# Editing a minibinder against a DUF5615 protein

The target is a DUF5615 domain-containing protein from an Acidimicrobiales bacterium.

Target sequence: MRWLLDEMLPRAAVDALNDRGHEAVSAVGIDMRGASDDTVYATAVEQSRIVVTEDEDDFERVLMQAFAAGGPVVPIVVVRKARFGRGGSMPYRLAEALDRWSVENPEPFVGAHYLRGAE

Starting binder: MSRRLSKSEKLRLIAEAADKFERAFRRFMRIARESDSSEEIRRAYRRFIRAYRRYQSIVERVAAQ

The two are predicted to dock like this:
Amino acid sequence: MRWLLDEMLPRAAVDALNDRGHEAVSAVGIDMRGASDDTVYATAVEQSRIVVTEDEDDFERVLMQAFAAGGPVVPIVVVRKARFGRGGSMPYRLAEALDRWSVENPEPFVGAHYLRGAE
Amino acid sequence: MSRRLSKSEKLRLIAEAADKFERAFRRFMRIARESDSSEEIRRAYRRFIRAYRRYQSIVERVAAQ
């Protein structure tokens, strides 16, 4: 899948996703450090990328605003880093969970999805 | 619409439809966050999409006047 991970998520997770055959970028890696969630979402729409974020409230607003404007829209996957541990393995556990989610959701509806922890 | 709408009637129709779609969206988001049932989440999504499509239809009809 094509992904955009927001700046609060580790760059190592982007690398791990790409090692698994995805097309992932980080907001930091595309020179969007400090950019608003509105700008990050608009870039994801332009590049046809699924957004991965911890900031459910801001992206709920952004998603609603995109629908109200008539689209286009992309899916959002909400994650909580704490569910994947806090050590150096966290980025790899997150990438594994996103990879598994993509197999289970090959055509995700445009809206919000909540990523369950590793179980 | 059988007759031409005033500016205030146009604004009221859009605001009412927007309120309905926004409430359906927020309900969908809550269910998506809290439910373990894929069926419940999909049903909430379909209800949201129906309200959203009605909103779009109203906006388009008002813009055509």

The structures and binding effects we will see may be plausible, but all are computed and none is measured.

## Phe25Val + Tyr45Gly

We begin with one edit in each binder helix. Phe25, in the first, lies against target Glu60, Leu63 and Met64. Tyr45, in the second, touches target Phe109 and Val110 and hydrogen-bonds to the Val110 backbone.

Computed binding goes down sharply. The mutant cannot be placed reliably on the target, perhaps because two large rings vanish at once. The starting design remains our best so far, the incumbent.

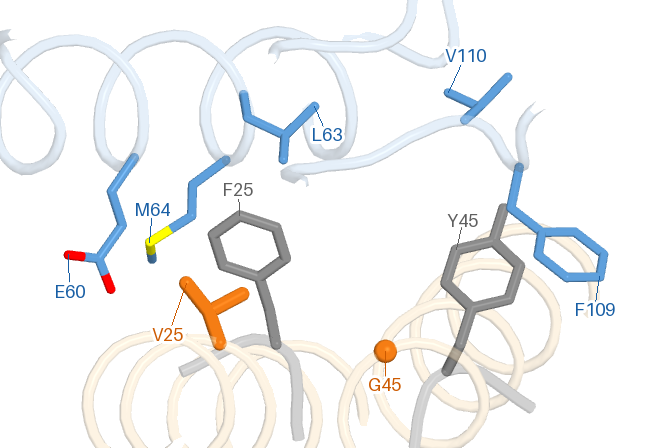
Phe25Val + Tyr45Gly near target Glu60, Leu63, Met64, Phe109 and Val110, with old side chains gray, new ones orange and target residues blue. Dashes in these pictures mark polar contacts in a single prediction; the text follows the consensus of the predictions, so the two can differ.

## Met29Ile

Binder Met29, in the first helix, rests on target Glu60 and Ala112.

The edit is predicted to be tolerated, with no real gain, and is not kept. Isoleucine touches only Glu60, which also forms a salt bridge with binder Arg33. The loss and gain may cancel.

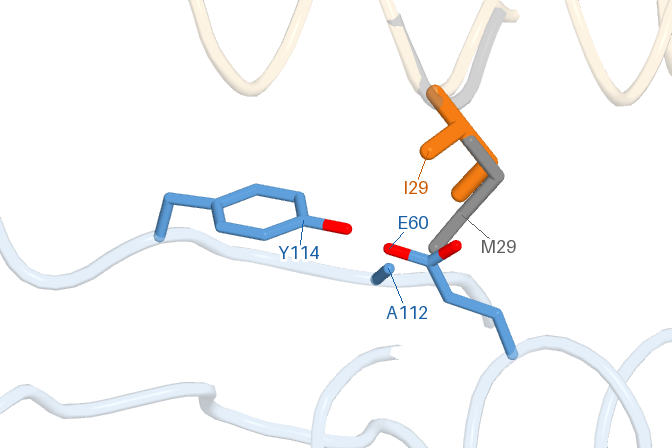
Met29Ile with target Glu60, Ala112 and Tyr114.

## Ser35Glu

In the binder's loop, Ser35 hydrogen-bonds through its backbone to target Arg116.

Computed binding hardly moves, so the incumbent stays. Glutamate makes the same bond, as we might expect when the side chain takes no part in it.

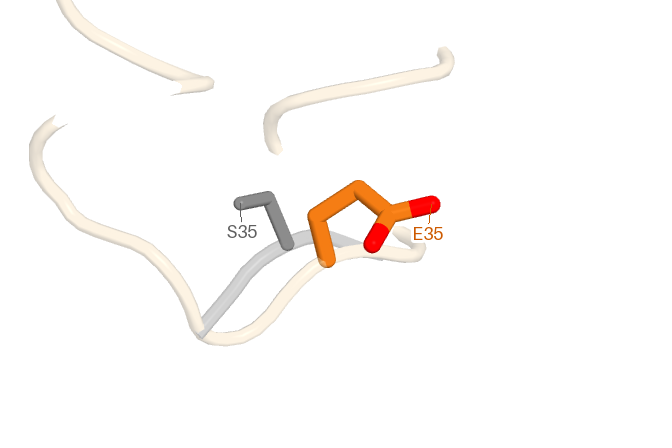
Ser35Glu, with no target residue near enough to draw.

## Tyr52Asn

Tyr52, in the binder's second helix, leans on target Phe67 and hydrogen-bonds to its backbone.

This mutant is predicted to bind much better and becomes the incumbent. Asparagine gives up the hydrogen bond but still touches Phe67. Now look at its neighbors: binder Ile49 reaches Phe67, and binder Gln56 bonds to the backbone of target Phe67 and Ala68. The bulky tyrosine may have been holding this helix away.

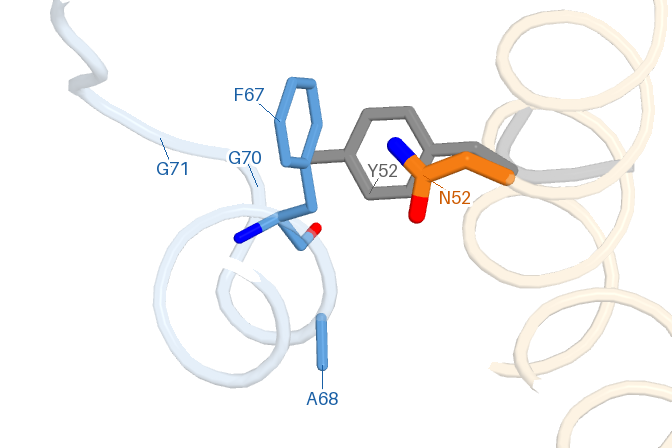
Tyr52Asn with target Phe67, Ala68, Gly70 and Gly71.

## Phe25Tyr

Next we add a hydroxyl to binder Phe25, the ring against target Glu60, Leu63 and Met64.

The edit is predicted to be severely damaging and is dropped. Tyrosine keeps all three contacts and even bonds to the Glu60 backbone. The contacts do not explain the loss, though fitting a polar group into a snug site may cost more than the bond repays.

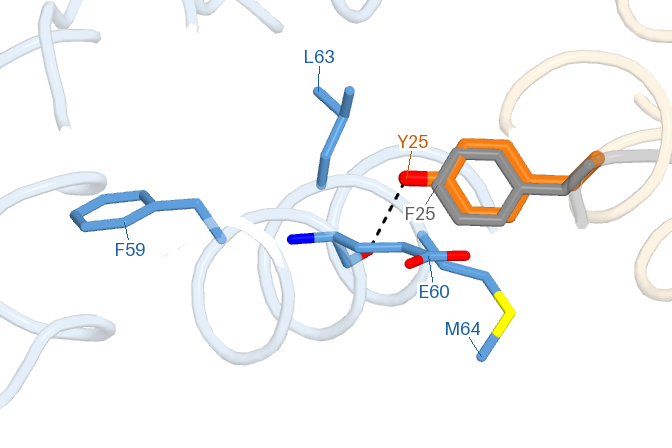
Phe25Tyr with target Phe59, Glu60, Leu63 and Met64.

## Glu22Ala + Phe25Leu

Binder Glu22 touches target Met64, which Phe25 also contacts, along with Glu60 and Leu63.

Computed binding goes down, and the incumbent holds. Both smaller residues keep their partners. They may cover them less fully, but we cannot say which edit is responsible.

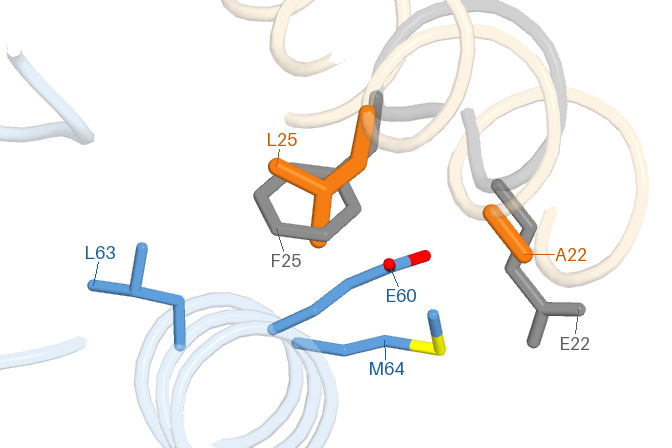
Glu22Ala + Phe25Leu with target Glu60, Leu63 and Met64.

## Phe28His + Met29Ile

In the incumbent's first helix, Phe28 sits against target Phe109 and Ala112, and Met29 against Glu60 and Ala112.

The pair is predicted to be advantageous, and we carry both forward. Histidine retains the ring's contacts and adds a hydrogen bond to the Ala112 backbone. Ile29 again touches only Glu60, and binder Arg33 again bridges to it. Since Met29Ile alone was neutral earlier, the polar ring is the likelier contributor, though it is never tested by itself.

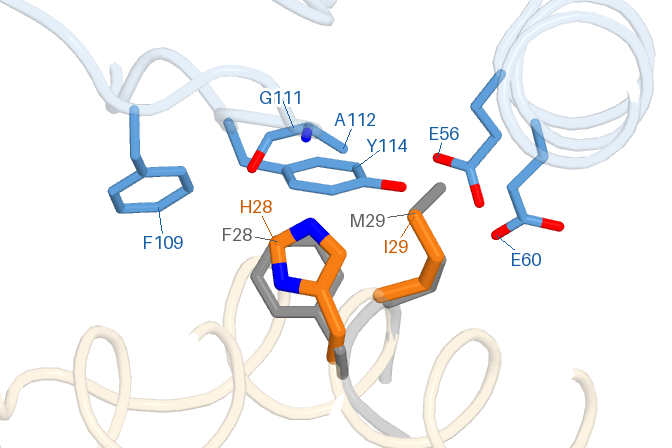
Phe28His + Met29Ile with target Glu56, Glu60, Phe109, Gly111, Ala112 and Tyr114.

## Glu22Leu + Tyr55Lys

Here binder Glu22 meets target Met64, and Tyr55, in the second helix, covers target Ala68.

The mutant is predicted to bind worse and is set aside. Leucine still touches Met64, while lysine replaces the packing on Ala68 with a bond to its backbone. That may be a poor trade, although either edit could be at fault.

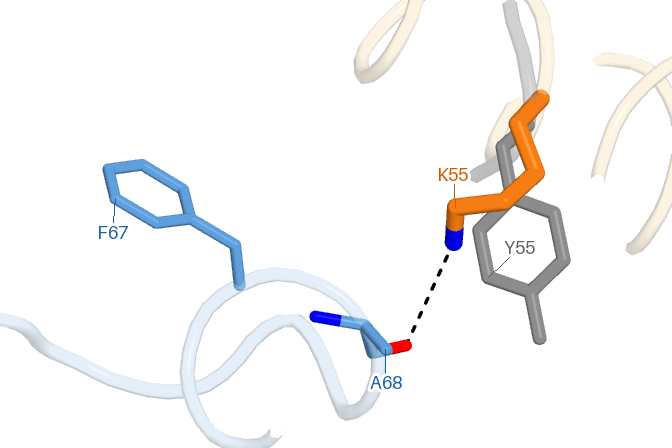
Tyr55Lys with target Phe67 and Ala68.

## Phe21Leu + Ile41Val

Phe21, in the binder's first helix, spans target Met64, Phe67 and Ala68. Ile41, in the second, touches target Phe109.

Down goes computed binding, and neither edit is kept. Valine still reaches Phe109, but leucine misses Phe67, and binder His28 stops packing against target Ala112. Trimming two side chains may loosen the fit.

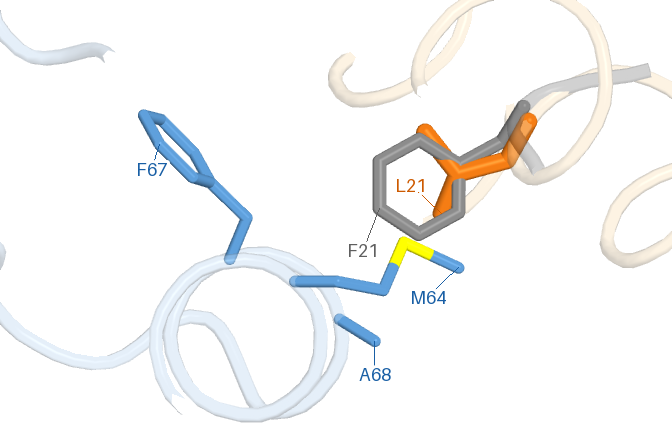
Phe21Leu with target Met64, Phe67 and Ala68.

## Phe48Ile

Binder Phe48, in the second helix, puts its ring against that of target Phe67.

The incumbent stands, because computed binding goes down steeply. Isoleucine finds no lasting partner. Binder Phe25 and Asn52 make new contacts with Phe67, but these apparently cannot replace the pairing of two aromatic rings.

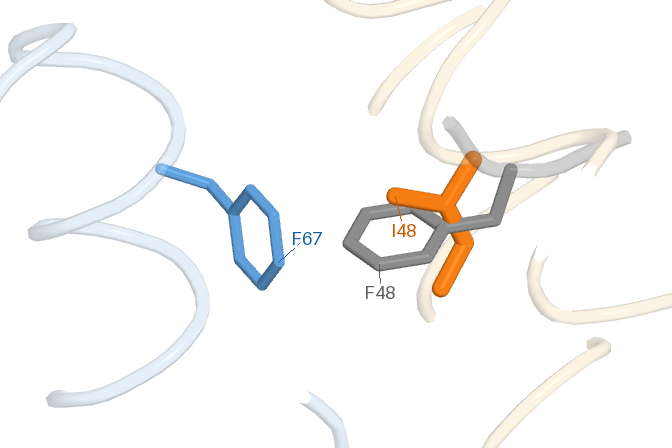
Phe48Ile with target Phe67.

## Glu34Asp + Tyr45Trp

Glu34, at the end of the binder's first helix, has no steady partner on the target. Tyr45 touches target Phe109 and Val110 and bonds to the Val110 backbone.

Computed binding goes up, giving us a new incumbent with both edits. Asp34 stays out of contact. Tryptophan keeps Phe109 and the hydrogen bond but no longer packs against Val110, and binder Arg33 loses its bridge to target Glu60. The broader ring may suit this target loop, but the contacts show no clear cause and the edits are not separated.

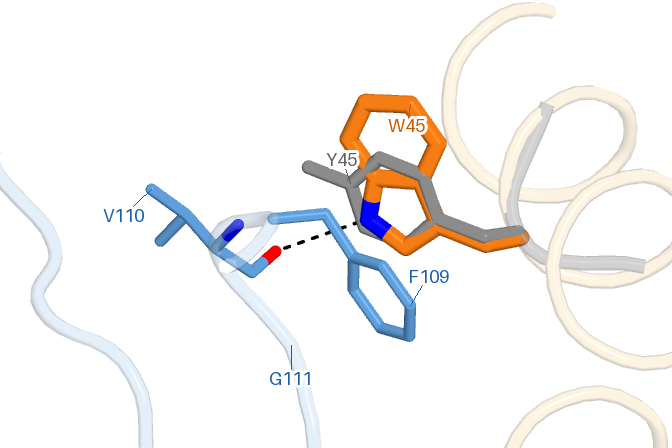
Tyr45Trp with target Phe109, Val110 and Gly111.

## Ile29Arg

Binder Ile29 touches only Glu60, which lies near two other target acids, Glu56 and Asp57.

Arginine is predicted to be highly damaging, so isoleucine stays. Yet the new side chain forms salt bridges with all three acids and reaches target Tyr114. Meanwhile, binder His28 loses its packing on target Gly111 and Ala112. Perhaps the charges gain little over being in water, while the long side chain disturbs its neighbor.

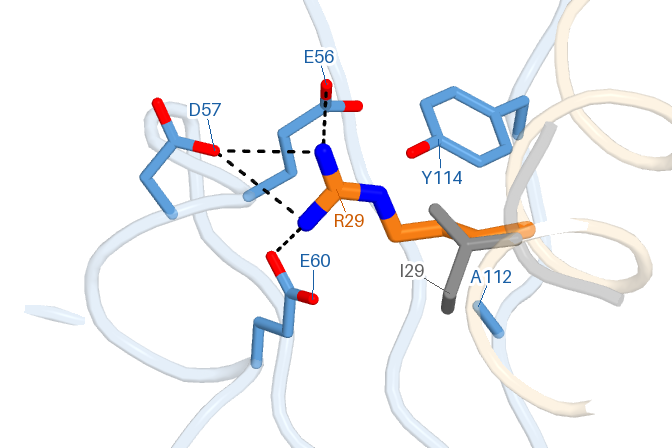
Ile29Arg with target Glu56, Asp57, Glu60, Ala112 and Tyr114.

## Phe21Met + Trp45Phe

Binder Phe21 contacts target Met64, Phe67 and Ala68. Trp45 rests on target Phe109 and bonds to the Val110 backbone.

This mutant is predicted to bind about as well as the incumbent, which we keep. Methionine misses Phe67. Phe45 cannot make the hydrogen bond, but it touches target Phe67, Phe109, Val110 and Gly111, so wider packing may make up the difference.

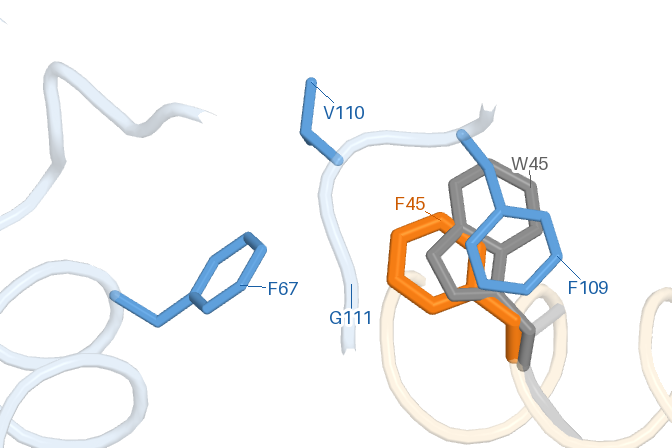
Trp45Phe with target Phe67, Phe109, Val110 and Gly111.

## Asp19Thr

Asp19, in the binder's first helix, makes no persistent contact with the target.

Computed binding is essentially unchanged, and so is the incumbent. Threonine makes no contact either, suggesting that this position lies outside the interface.

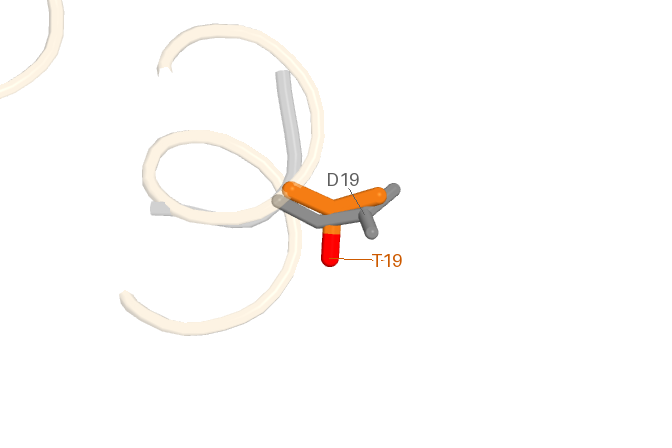
Asp19Thr, with no target residue close enough to show.

## His28Trp + Trp45Ile

Both binder residues touch target Phe109. His28 also lies against Gly111 and Ala112 and bonds to the Ala112 backbone, while Trp45 bonds to that of Val110.

The pair is predicted to bind far worse and is discarded. Both hydrogen bonds disappear, binder Ile41 leaves Phe109, and binder Ile49 shifts there from target Phe67. The redistributed bulk probably fits the target loop poorly.

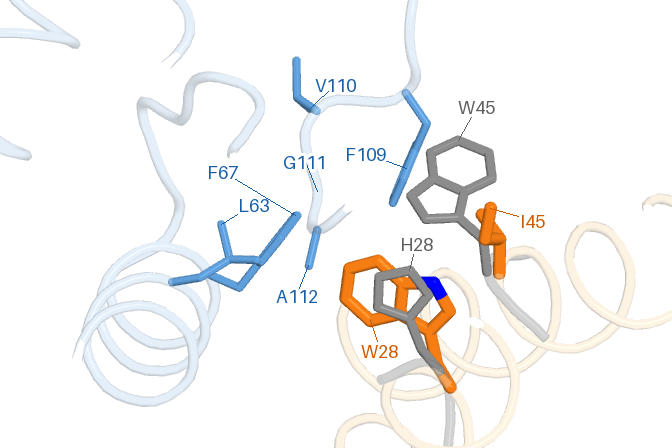
His28Trp + Trp45Ile with target Leu63, Phe67, Phe109, Val110, Gly111 and Ala112.

## Phe21Tyr + Phe48Ile

These two binder rings share target Phe67, and Phe21 also touches Met64 and Ala68.

We see computed binding go down heavily, and keep neither edit. Tyrosine adds a bond to the Met64 backbone and isoleucine now reaches Phe67, but binder His28 loses packing on target Gly111 and Ala112. Phe48Ile was very costly alone, so it may be enough to explain this result.

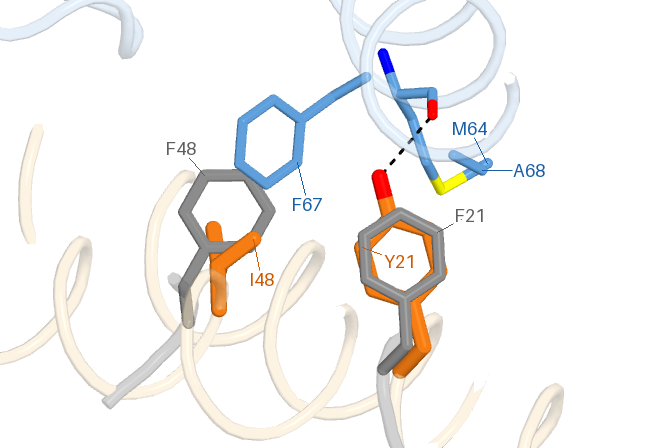
Phe21Tyr + Phe48Ile with target Met64, Phe67 and Ala68.

## Ile29Lys + Asp36Tyr

Binder Ile29 rests on target Glu60, while Asp36, in the loop, has no regular partner.

Together the edits are predicted to be very damaging, and the incumbent remains. Tyrosine only grazes target Arg116. Lysine bridges to target Glu56, Asp57 and Glu60, and binder His28 again loses packing on Gly111 and Ala112. The resemblance to arginine casts suspicion on lysine, without proving the case.

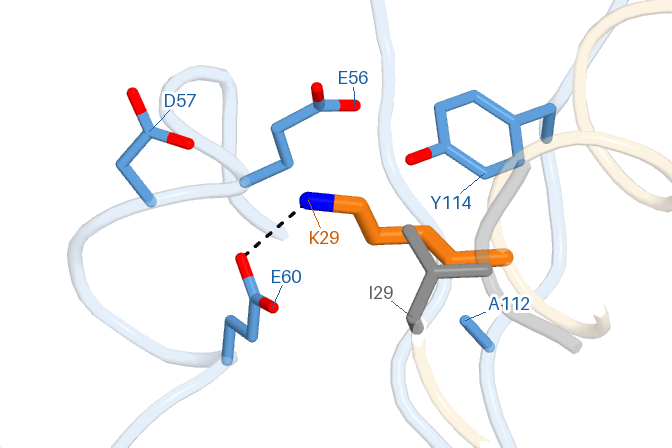
Ile29Lys with target Glu56, Asp57, Glu60, Ala112 and Tyr114.

## Ile29Leu + Arg33Leu

Ile29 touches target Glu60. One turn along the binder helix, Arg33 forms a salt bridge with target Glu56, lies on Tyr114 and makes a backbone hydrogen bond to Arg116.

Computed binding goes down a long way, so both are rejected. Leu29 keeps Glu60, and Leu33 touches target Glu56, Val78 and Tyr114, but both polar links are gone. Binder His28 and Ala32 lose packing too. This end of the helix may be less well seated, through either edit or both.

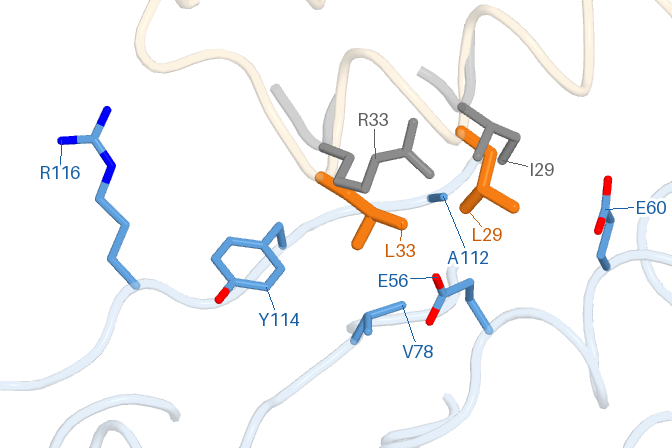
Ile29Leu + Arg33Leu with target Glu56, Glu60, Val78, Ala112, Tyr114 and Arg116.

## Phe21Ile + Tyr55Val

Binder Phe21 and Tyr55 both cover target Ala68, with Phe21 extending to Met64 and Phe67.

The mutant is predicted to bind much worse and is not kept. No trustworthy arrangement with the target emerges, so we have no contacts to read. Two short, branched side chains may simply leave too little surface.

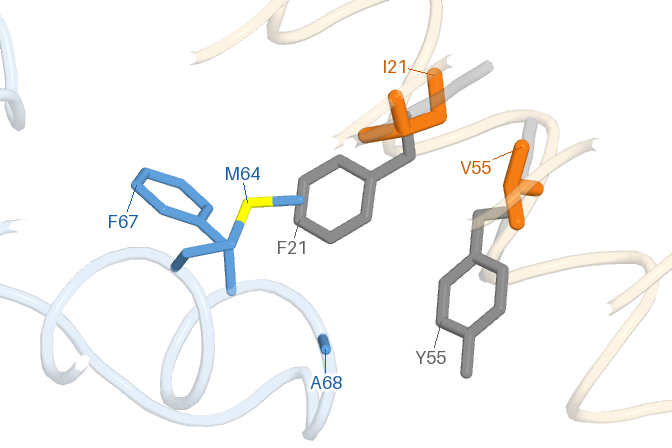
Phe21Ile + Tyr55Val with target Met64, Phe67 and Ala68.

## What this target wants

The best design carries Phe28His, Met29Ile, Glu34Asp, Tyr45Trp and Tyr52Asn. It is predicted to bind far better than the start, with a confidently modelled interface.

Final binder: MSRRLSKSEKLRLIAEAADKFERAFRRHIRIARDSDSSEEIRRAWRRFIRANRRYQSIVERVAAQ

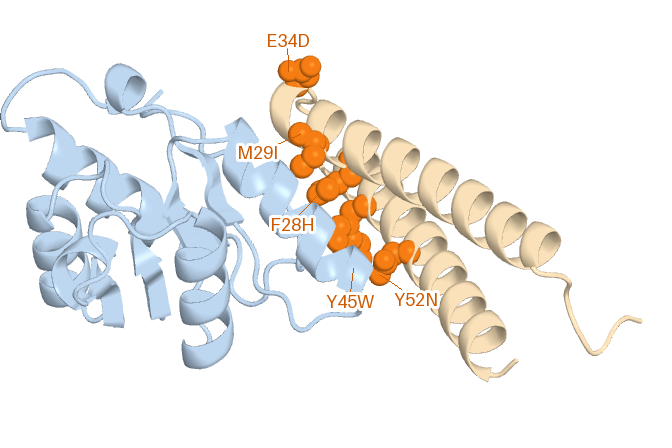
The whole final complex, with the target pale blue, the binder pale orange and side chains that differ from the start as orange spheres.

Along the target helix from Glu60 to Ala68, the predictions favor phenylalanine at binder positions 25 and 48. They also lean toward keeping Phe21 and Tyr55, although those change only in pairs, and methionine at 21 is tolerated in one. At 52 they prefer small asparagine to tyrosine, apparently making room for binder Ile49 and Gln56.

At target Phe109 to Ala112, they favor rings that can hydrogen-bond to the backbone: histidine at binder position 28 and tryptophan at 45, where phenylalanine also serves in one pairing. Beside these, they favor isoleucine or methionine at 29 and keeping Arg33, which links target Glu56, Tyr114 and Arg116. Binder positions 19 and 35 appear more forgiving.

The predictions argue against a hydroxyl on the ring at 25, isoleucine at 48, shrinking two interface rings together, and a long positive side chain at 29. Extra hydrogen bonds and salt bridges do not guarantee better computed binding here, and the fit of the neighboring side chains seems to matter at least as much.